The starting design is an antibody Fv that sits across several helices and connecting loops of its target, an ankyrin repeat domain-containing protein.

Target sequence: MTDSDLTGLRERAANGDSDAIDELVELAGERGDLAELRRLSDGGSATATDQLIELAGELGDMAELRRLSDDGNATATDQLIELATEKGDLGELRRLADGGNVTAAEQLAELAE

Starting design: VH: QVQLQESGPGLVKPSETLSLTCTVSGFSVSKNVLHWVRQAPGKGLEWLGVIDNFGKTFYNTPFTSRLTISVDTSKNQFSLKLSSVTAADTAVYYCARADDVALDHWGQGTLVTVSS VL: EIVLTQSPDFQSVTPKEKVTITCRASQSVESYLHWYQQKPDQSPKLLIKHATTLESGIPSRFSGSGSGTDFTLTINSLEAEDAATYYCQQTVLFAFTFGQGTKLEIK

Folding the sequences together gives this model.
């Protein structure tokens, strides 16, 4: 993908072309571009939100997952719980359980035993 | 406790492949995000690449044709191979673990000298 | 690629003084900026993650501030053991680049 191709995609995306938006999302994911994914996610792209969660989960970006989880995203919450469980992060699990998350409460109980 | 330890030959001939192994303890290579970083003598830190939770790799651009990072889950190790080395690849090589994307634990480093 | 430029490259400092090191990014890295300390013949050690969060076990005399492109590491009362080279690193975009380093020596 060249710089001129990227410029064309951004022009099409600015005009609401959903295929161009999806291509921008894919490129941002390949480049590890969290800021671009978040920008596209904030602009309403569900594909960008999914890719942002995937990249954050792959790289262990707890801060990004927590932000999305706090906004109500169930997939981000599931990823956050999985990472916290793997790391033994009782504080993160307790925070989620205190907020009413049943899965986090179950994981917290198992790790604390 | 979390520990990482680099190992491999300290001397590599030009044009050959530099091969290093990072042995870890206190965590599983298959469930963590792992990086290689190097430092030429008297110089700064240079990020080489990362292997993510799913075994997917991302390499710094100058190294994409020469660098391979891989994991061996049965030995709880991950490895670096850098092909076609030159004197410019002489450096201390570090393996490191990411926590919340920052590199919270580093190995002690191993010097690799590329010399005829 | 995002380039991180640290200032100064080198500073000779007196114990108990306040020291400020800056890191400037060529484009916004948001808060994905981390600081490391490297003492001679040792591996780097994480000091601060996400611009401002002090890593567990790091003395409270260290602090970080900033967001976007301009970041600062502050050592409020320098101790002799703080003689080291300090690096910033961004993790908002591959490659996860480091600054060139700032070396502090004790007078």
């Amino acid at each position: 993908m060249t710089d001129s191709d990227l410029t064309g995609l951004r022009e099409r995306a600015a005009n609401g072309d959903s295929d161009a938006i999806d291509e921008l999302v894919e490129l941002a994911g390949e480049r590890g571009d969290l800021a671009e994914l978040r920008r596209l996610s904030d602009g309403g792209s569900a594909t960008a939100t999914d890719q942002l969660i995937e990249l954050a989960g792959e790289l262990g970006d707890m801060a990004e997952l927590r932000r999305l989880s706090d906004d109500g995203n169930a997939t981000a919450t599931d990823q956050l719980i999985e990472l916290a469980t793997e790391k033994g992060d009782l504080g993160e699990l307790r925070r989620l359980a205190d907020g009413g998350n049943v899965t986090a409460a179950e994981q917290l109980a198992e790790l604390a035993e | 406790q979390v520990q990482l330890q680099e190992s491999g030959p300290g001397l590599v001939k030009p044009s050959e492949t530099l091969s290093l192994t990072c042995t870890v303890s206190g965590f599983s290579v298959s469930k963590n995000v792992l990086h290689w970083v190097r430092q030429a003598p008297g110089k700064g830190l240079e990020w080489l690449g990362v292997i993510d939770n799913f075994g997917k790799t991302f390499y710094n651009t100058p190294f994409t044709s020469r660098l391979t990072i891989s994991v061996d889950t049965s030995k709880n190790q991950f490895s670096l191979k850098l092909s076609s080395v030159t004197a410019a690849d002489t450096a201390v090589y570090y393996c490191a673990r990411a926590d919340d994307v920052a590199l919270d634990h580093w190995g002690q480093g191993t010097l690799v000298t590329v010399s005829s | 690629e995002i380039v991180l430029t640290q200032s100064p490259d080198f500073q000779s400092v007196t114990p108990k003084e306040k020291v400020t090191i800056t890191c400037r990014a060529s484009q916004s890295v948001e808060s994905y900026l981390h600081w490391y300390q490297q003492k001679p013949d040792q591996s780097p050690k994480l000091l601060i993650k996400h611009a401002t969060t002090l890593e567990s076990g790091i003395p409270s005399r260290f602090s970080g501030s900033g967001s976007g492109t301009d970041f600062t590491l502050t050592i409020n009362s320098l101790e002799a053991e703080d003689a080291a080279t300090y690096y910033c690193q961004q993790t908002v975009l591959f490659a996860f680049t480091f600054g060139q380093g700032t070396k502090l020596e004790i007078k």

Structures and binding effects here are all model predictions, and experiments might show something different. Residues are numbered sequentially along each chain, not by an antibody scheme.

The heavy chain covers a largely acidic patch, touching target G57, E58, L59 and D61 to A63 and reaching out to target E86 and K87. The light chain lies over target R31 to A35 and R38. The two chains meet around target L59 and D61. Each variant is compared with the parent sequence, meaning the best design up to that point.

Q: Heavy N53, in CDR-H2, hydrogen bonds to the backbone of target G57 and E58. What does heavy N53->L do?

A: It is predicted to strengthen binding greatly, and this variant becomes the parent sequence. Leucine gives up the side-chain hydrogen bonds but keeps the main-chain bond to target E58 and now packs against that residue. The added packing probably outweighs the lost polar contacts.

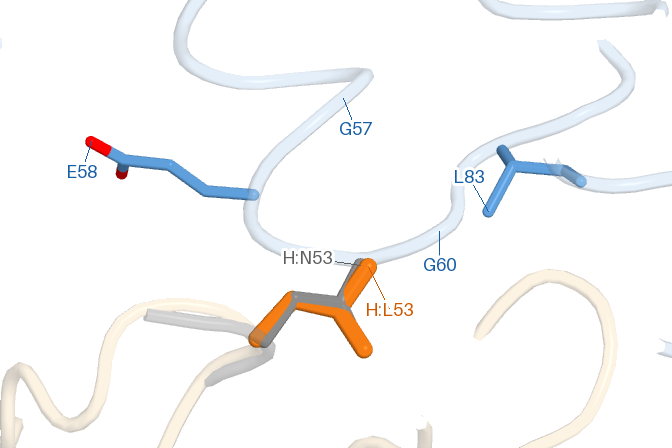
Heavy N53->L is shown near target G57, E58 and L83, with the old side chain gray, the new one orange and target residues blue. Dashes in these pictures mark polar contacts in a single prediction; the text counts only contacts that most of the models share.

Q: Heavy D52 rests against target E58, placing like charges close together. How does the neutral substitute, heavy D52->N, fare?

A: This variant is expected to be a much weaker binder. No reliable bound arrangement emerges for it. Removing a repulsion would ordinarily help, so the contacts do not explain the result.

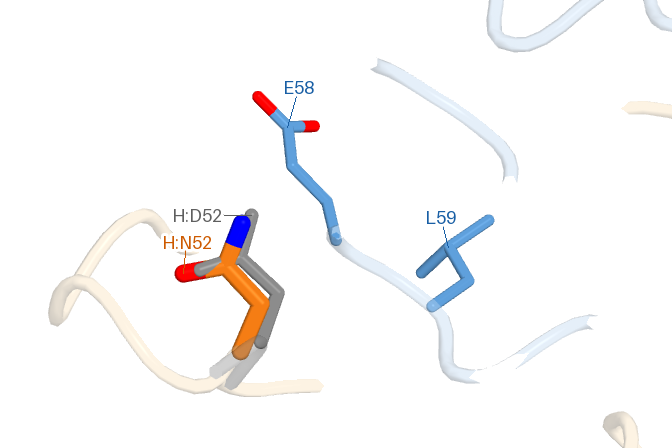
Heavy D52->N is overlaid on the parent pose beside target E58 and L59.

Q: Light E30, in CDR-L1, forms a salt bridge with target R38. What follows from light E30->M?

A: Binding is predicted to strengthen, and the change is carried forward. Methionine lies against target L34, A35 and R38, while elsewhere heavy K31 loses a salt bridge to target E86. A flexible nonpolar chain seems to suit this patch, where even the arginine offers a hydrocarbon stem.

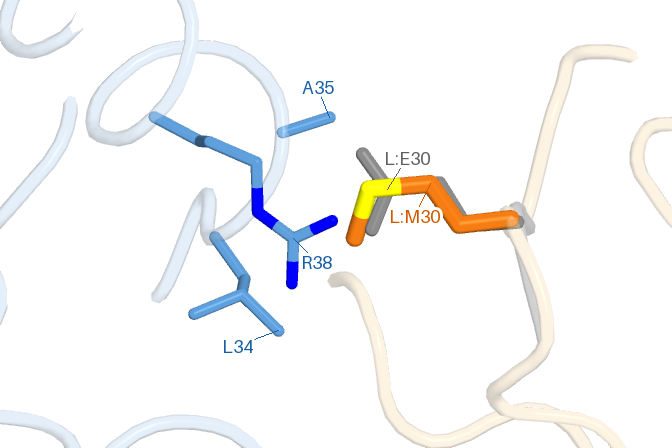
Light E30->M appears with target L34, A35 and R38.

Q: Light Y32 contacts target L34 and D61, and hydrogen bonds to D61 and the backbone of target E64. What if light Y32->K puts a positive charge there?

A: A far weaker binder is expected, with no dependable placement on the target. Lysine could in principle pair with the nearby acids, but it presumably cannot replace the ring's broad packing surface.

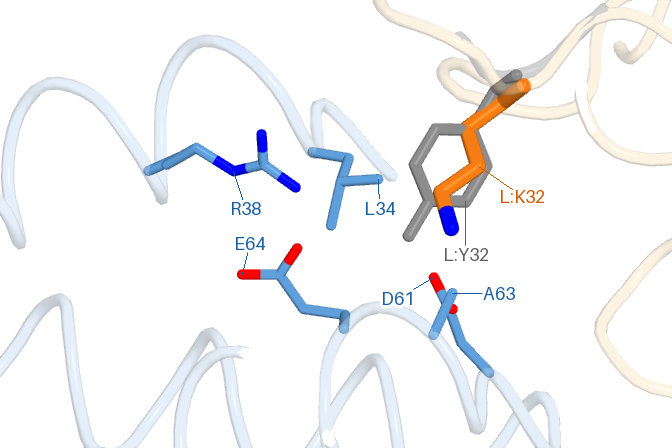
Light Y32->K is laid onto the parent pose near target L34, D61 and E64.

Q: Heavy V33, in CDR-H1, sits against target L59. What happens when heavy V33->A shortens it?

A: The change is predicted to weaken binding sharply, and the position of the antibody becomes uncertain. Alanine is probably too short to maintain the hydrophobic contact with the target leucine.

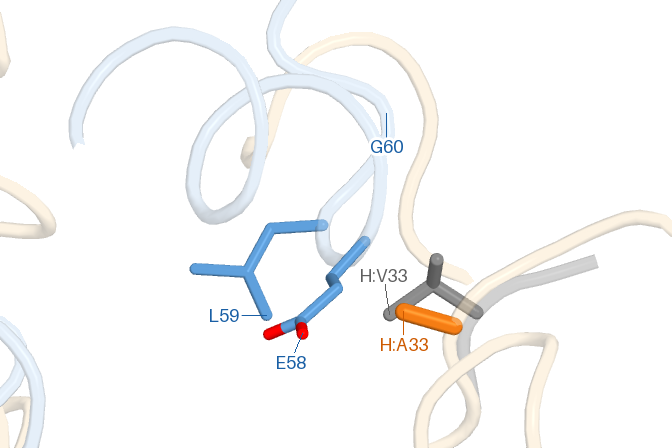
Heavy V33->A is superimposed on the parent pose with target E58, L59 and G60.

Q: Heavy K31 leans on target E86. How does heavy K31->Y compare?

A: It is expected to be a much weaker binder. The antibody adopts a different pose, in which the tyrosine only grazes target D42 and G43. Lysine's charge and flexibility may suit the acidic surroundings of the original site better than a bulky ring does.

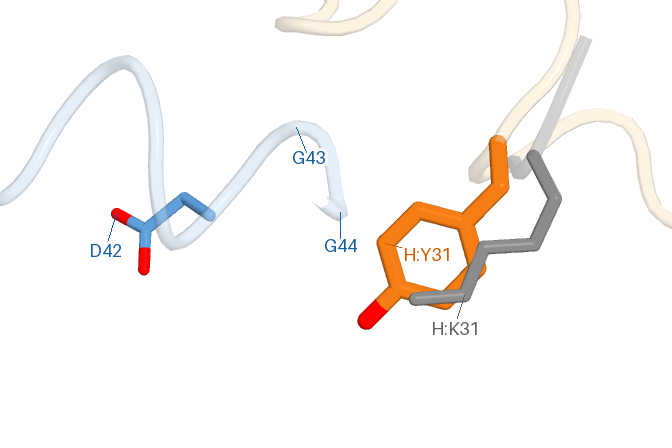
Heavy K31->Y is shown near target D42, G43 and G44, with the parent laid onto the variant's pose.

Q: Light Y32->N puts a small amide where tyrosine touches target L34, D61 and E64. What is the effect?

A: Binding is predicted to weaken greatly, and no trustworthy pose is found. Asparagine can form hydrogen bonds, but likely lacks the reach to make tyrosine's while also covering target L34.

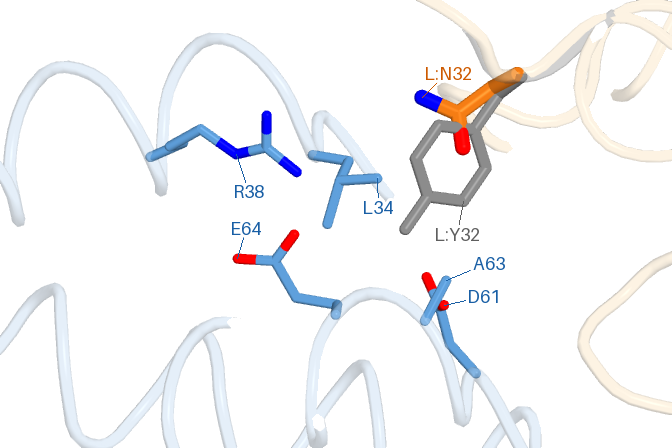
Light Y32->N is overlaid on the parent pose among target L34, D61 and E64.

Q: Heavy V33->I adds a carbon to the side chain that meets target L59. Does that matter?

A: Yes, a much weaker binder is expected. Isoleucine holds no consistent contact with the target, heavy K31 leaves target E86, and heavy L53 loses its packing and main-chain bond with target E58. Even a little extra bulk may push the neighbouring loops out of place.

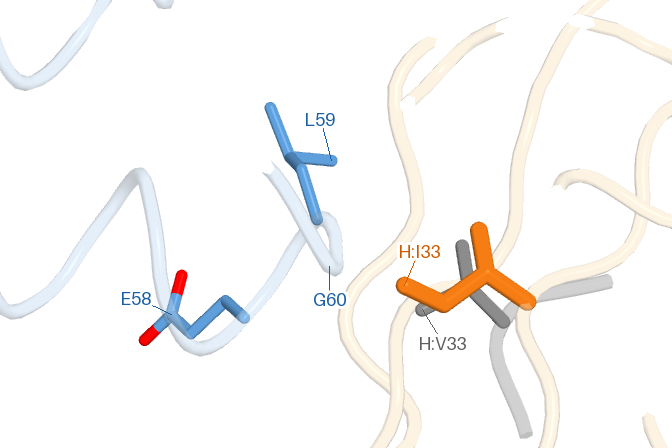
Heavy V33->I is drawn with target E58, L59 and G60.

Q: What about heavy V33->W, which offers target L59 a large aromatic ring in place of valine?

A: This too is predicted to weaken binding severely, leaving no well-defined complex. Taken with alanine and isoleucine, it suggests a space closely fitted to valine.

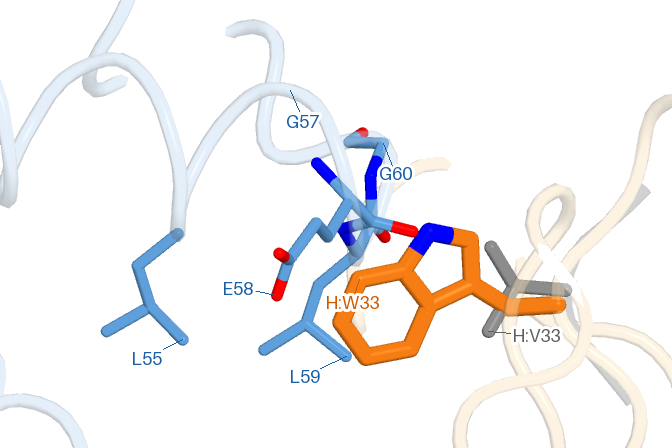
Heavy V33->W is placed on the parent pose near target L55, E58 and L59.

Q: Heavy L53 packs against target E58 and shares a main-chain hydrogen bond with it. What does heavy L53->R bring?

A: The variant is expected to be a stronger binder and becomes the parent sequence. Arginine keeps those contacts, hydrogen bonds to the backbone of target G57, lies against target L83 and forms a salt bridge with target E86, although heavy K31 no longer packs there. Its long stem apparently does leucine's job while its charged tip adds polar contacts.

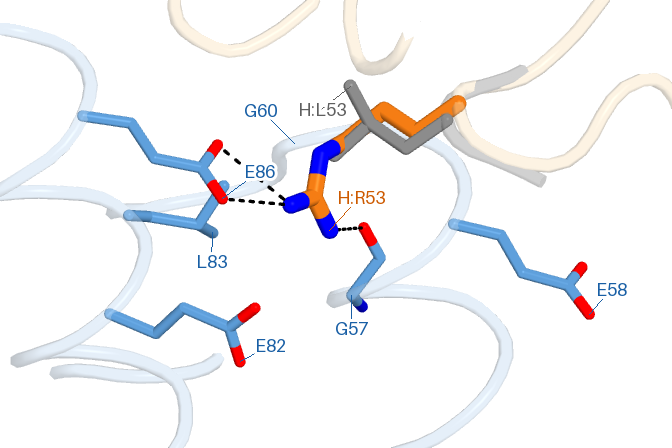
Heavy L53->R is shown among target G57, E58, L83 and E86.

Q: Light Y32 now rests on target L34 and D61 and hydrogen bonds to the latter. How does light Y32->S, a hydroxyl without the ring, perform?

A: It is predicted to weaken binding substantially. Serine makes no lasting target contact, and light V92 stops packing against target L34. The ring probably both positions the hydroxyl and supports the packing nearby.

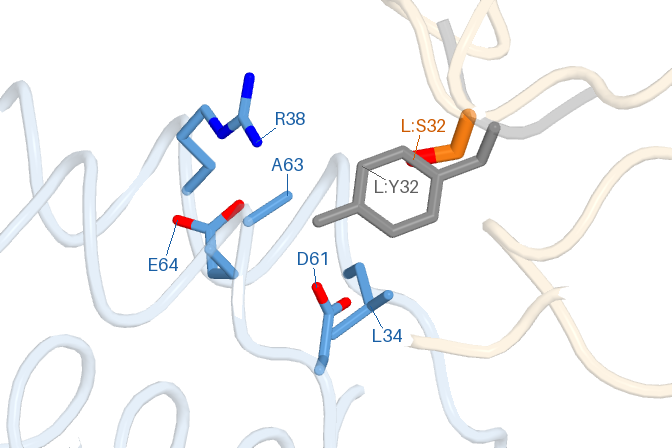
Light Y32->S appears beside target L34, R38 and D61.

Q: Light V92, in CDR-L3, touches target L34 and A35 and makes a main-chain hydrogen bond with L34. What comes of light V92->F?

A: A weaker binder is expected. The antibody docks differently, with phenylalanine against target R94 and a backbone hydrogen bond to that residue. The ring may be too large for valine's original place.

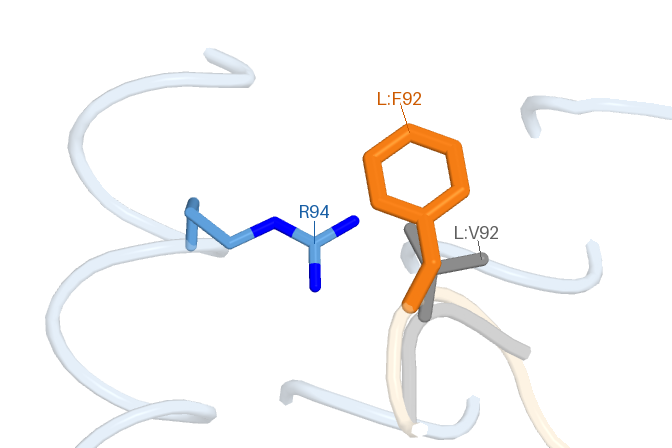
Light V92->F is drawn with target R94, with the parent superimposed on the variant's pose.

Q: Light M30 lies along target L34, A35 and R38. What happens with a short acid there, light M30->D?

A: Binding is predicted to weaken greatly. Aspartate forms a salt bridge with target R38, and light Y32 gains a hydrogen bond to it, but methionine's packing is gone and heavy R53 stops packing against target E58. As the comparison with glutamate also suggests, covering this patch seems worth more than pairing its charge.

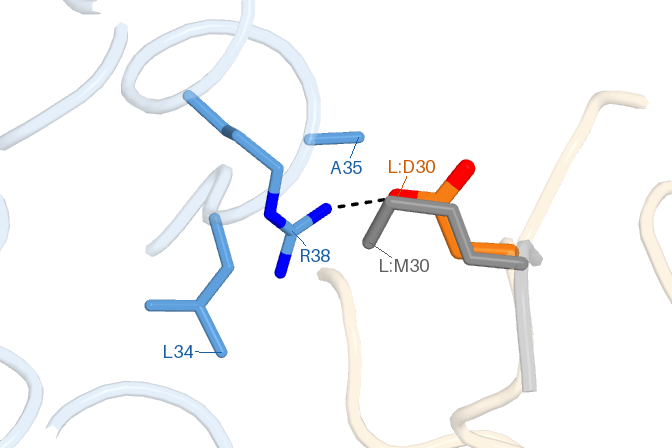
Light M30->D is shown with target L34, A35 and R38.

Q: Light F94 nestles against target R31, G32 and L59, with a main-chain hydrogen bond to R31. Where does light F94->M leave things?

A: It is expected to be a weaker binder. Methionine touches the same residues, but the main-chain bond moves to target G32 and light L93 loses contact with target R31. The rigid ring may hold this loop in better register.

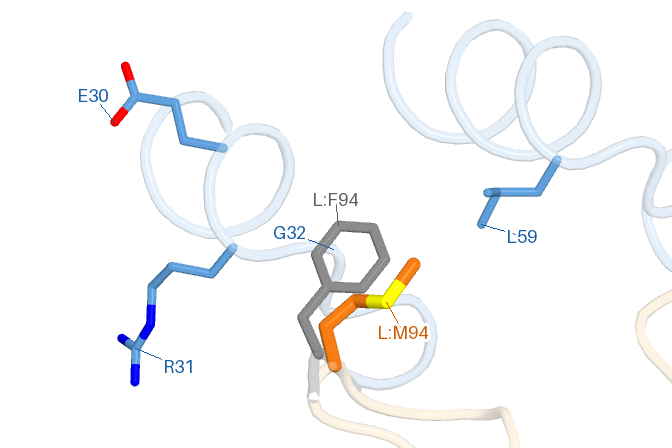
Light F94->M is pictured beside target R31, G32 and L59.

Q: Light Y32->H offers a smaller polar ring where tyrosine contacts target L34 and hydrogen bonds to target D61. How does it do?

A: The change is predicted to weaken binding markedly. Histidine still touches target L34 but no longer engages D61. All the substitutions here point to a need for both tyrosine's ring and its far-reaching hydroxyl.

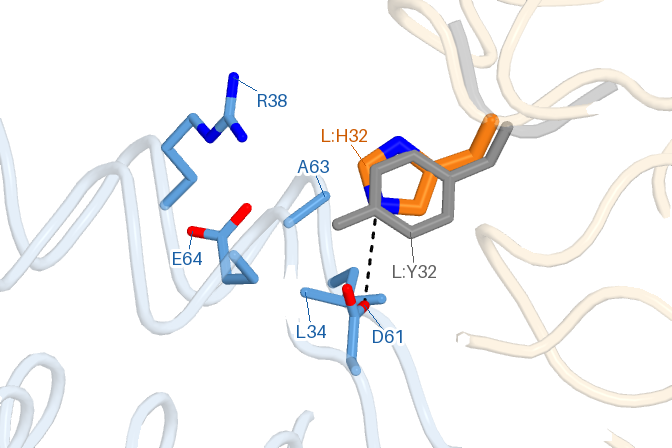
Light Y32->H is drawn near target L34, D61 and E64.

Q: Light L93 lies against target R31 and D33. What does light L93->W do?

A: A far weaker binder is expected. Tryptophan keeps the same neighbours, yet light V92 loses its packing with target L34 and light F94 its main-chain bond to target R31. The bulk likely distorts the loop on either side.

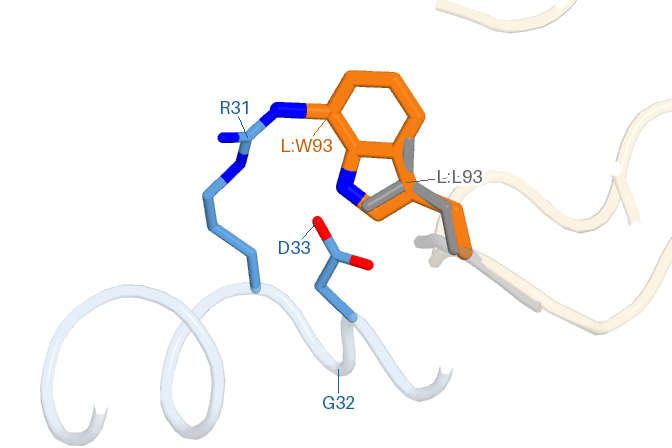
Light L93->W appears with target R31, G32 and D33.

Q: Heavy D100, in CDR-H3, sits near the like charge of target D61, touches target M62 and hydrogen bonds to the backbone of M62 and A63. What results from heavy D100->F?

A: It is predicted to weaken binding drastically, and the antibody cannot be placed with confidence. Aspartate often caps exposed backbone amides at the start of a helix. It may do so here, a role phenylalanine cannot fill.

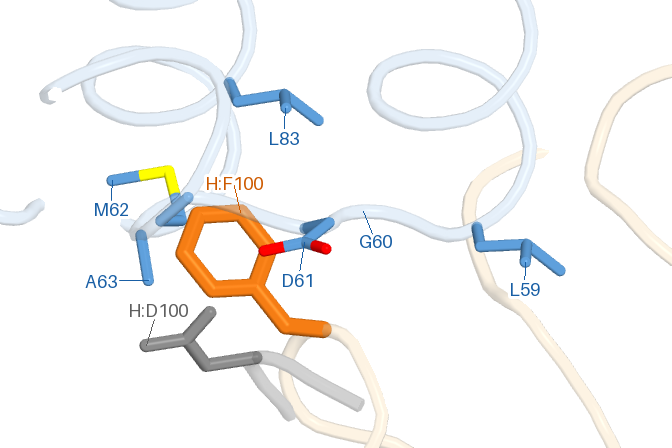
Heavy D100->F is overlaid on the parent pose near target D61, M62 and A63.

Q: Heavy R53 engages target G57, E58, L83 and E86. How does heavy R53->H compare?

A: This variant is expected to be a weaker binder. Only the contact with target L83 remains. Shorter and mostly uncharged, histidine probably cannot span the site or sustain the salt bridge.

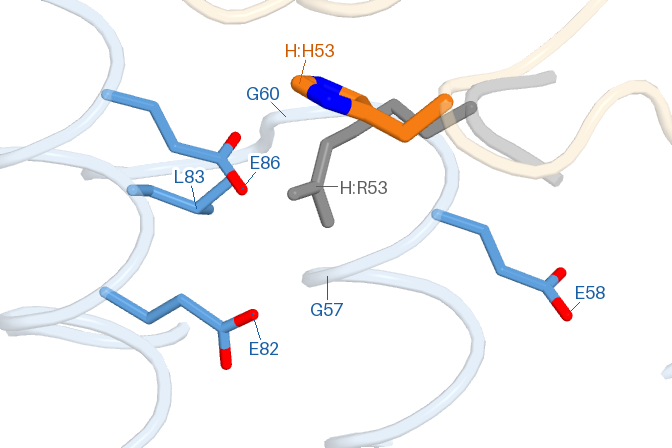
Heavy R53->H is shown among target G57, E58, L83 and E86.

The best design of the series carries heavy N53->R, reached by way of leucine, and light E30->M. It is expected to be a much stronger binder than the starting design, and its interface is modelled with confidence.

Final design: VH: QVQLQESGPGLVKPSETLSLTCTVSGFSVSKNVLHWVRQAPGKGLEWLGVIDRFGKTFYNTPFTSRLTISVDTSKNQFSLKLSSVTAADTAVYYCARADDVALDHWGQGTLVTVSS VL: EIVLTQSPDFQSVTPKEKVTITCRASQSVMSYLHWYQQKPDQSPKLLIKHATTLESGIPSRFSGSGSGTDFTLTINSLEAEDAATYYCQQTVLFAFTFGQGTKLEIK

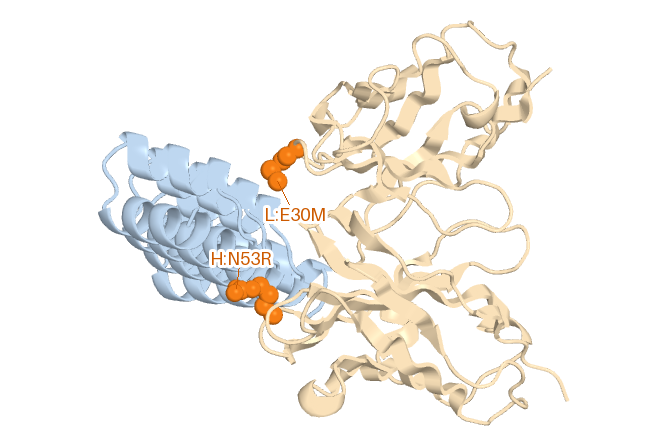
The whole final complex is shown with the target pale blue, the binder pale orange and the side chains that differ from the start as orange spheres.

For this target, the predictions favor long side chains that pack along its surface at heavy 53 and light 30. Arginine does best at heavy 53, where it also bonds to the target backbone and pairs with target E86. At light 30, methionine across target L34, A35 and R38 is preferred to either acid.

Elsewhere they favor a close fit: valine at heavy 33 against target L59, tyrosine at light 32 spanning target L34 and D61, and light V92, L93 and F94 following target R31 to A35. They also favor keeping heavy K31, D52 and D100, even though both aspartates lie near target acids. Heavy F54, D99 and V101 contact target E58, K87 and D61 respectively, but are untested.

The changes to avoid, by these predictions, are resizing heavy V33, replacing the ring of light Y32 or F94, putting large aromatics at heavy 31, heavy 100, light 92 or light 93, and judging a residue by its charge alone without asking what else it touches.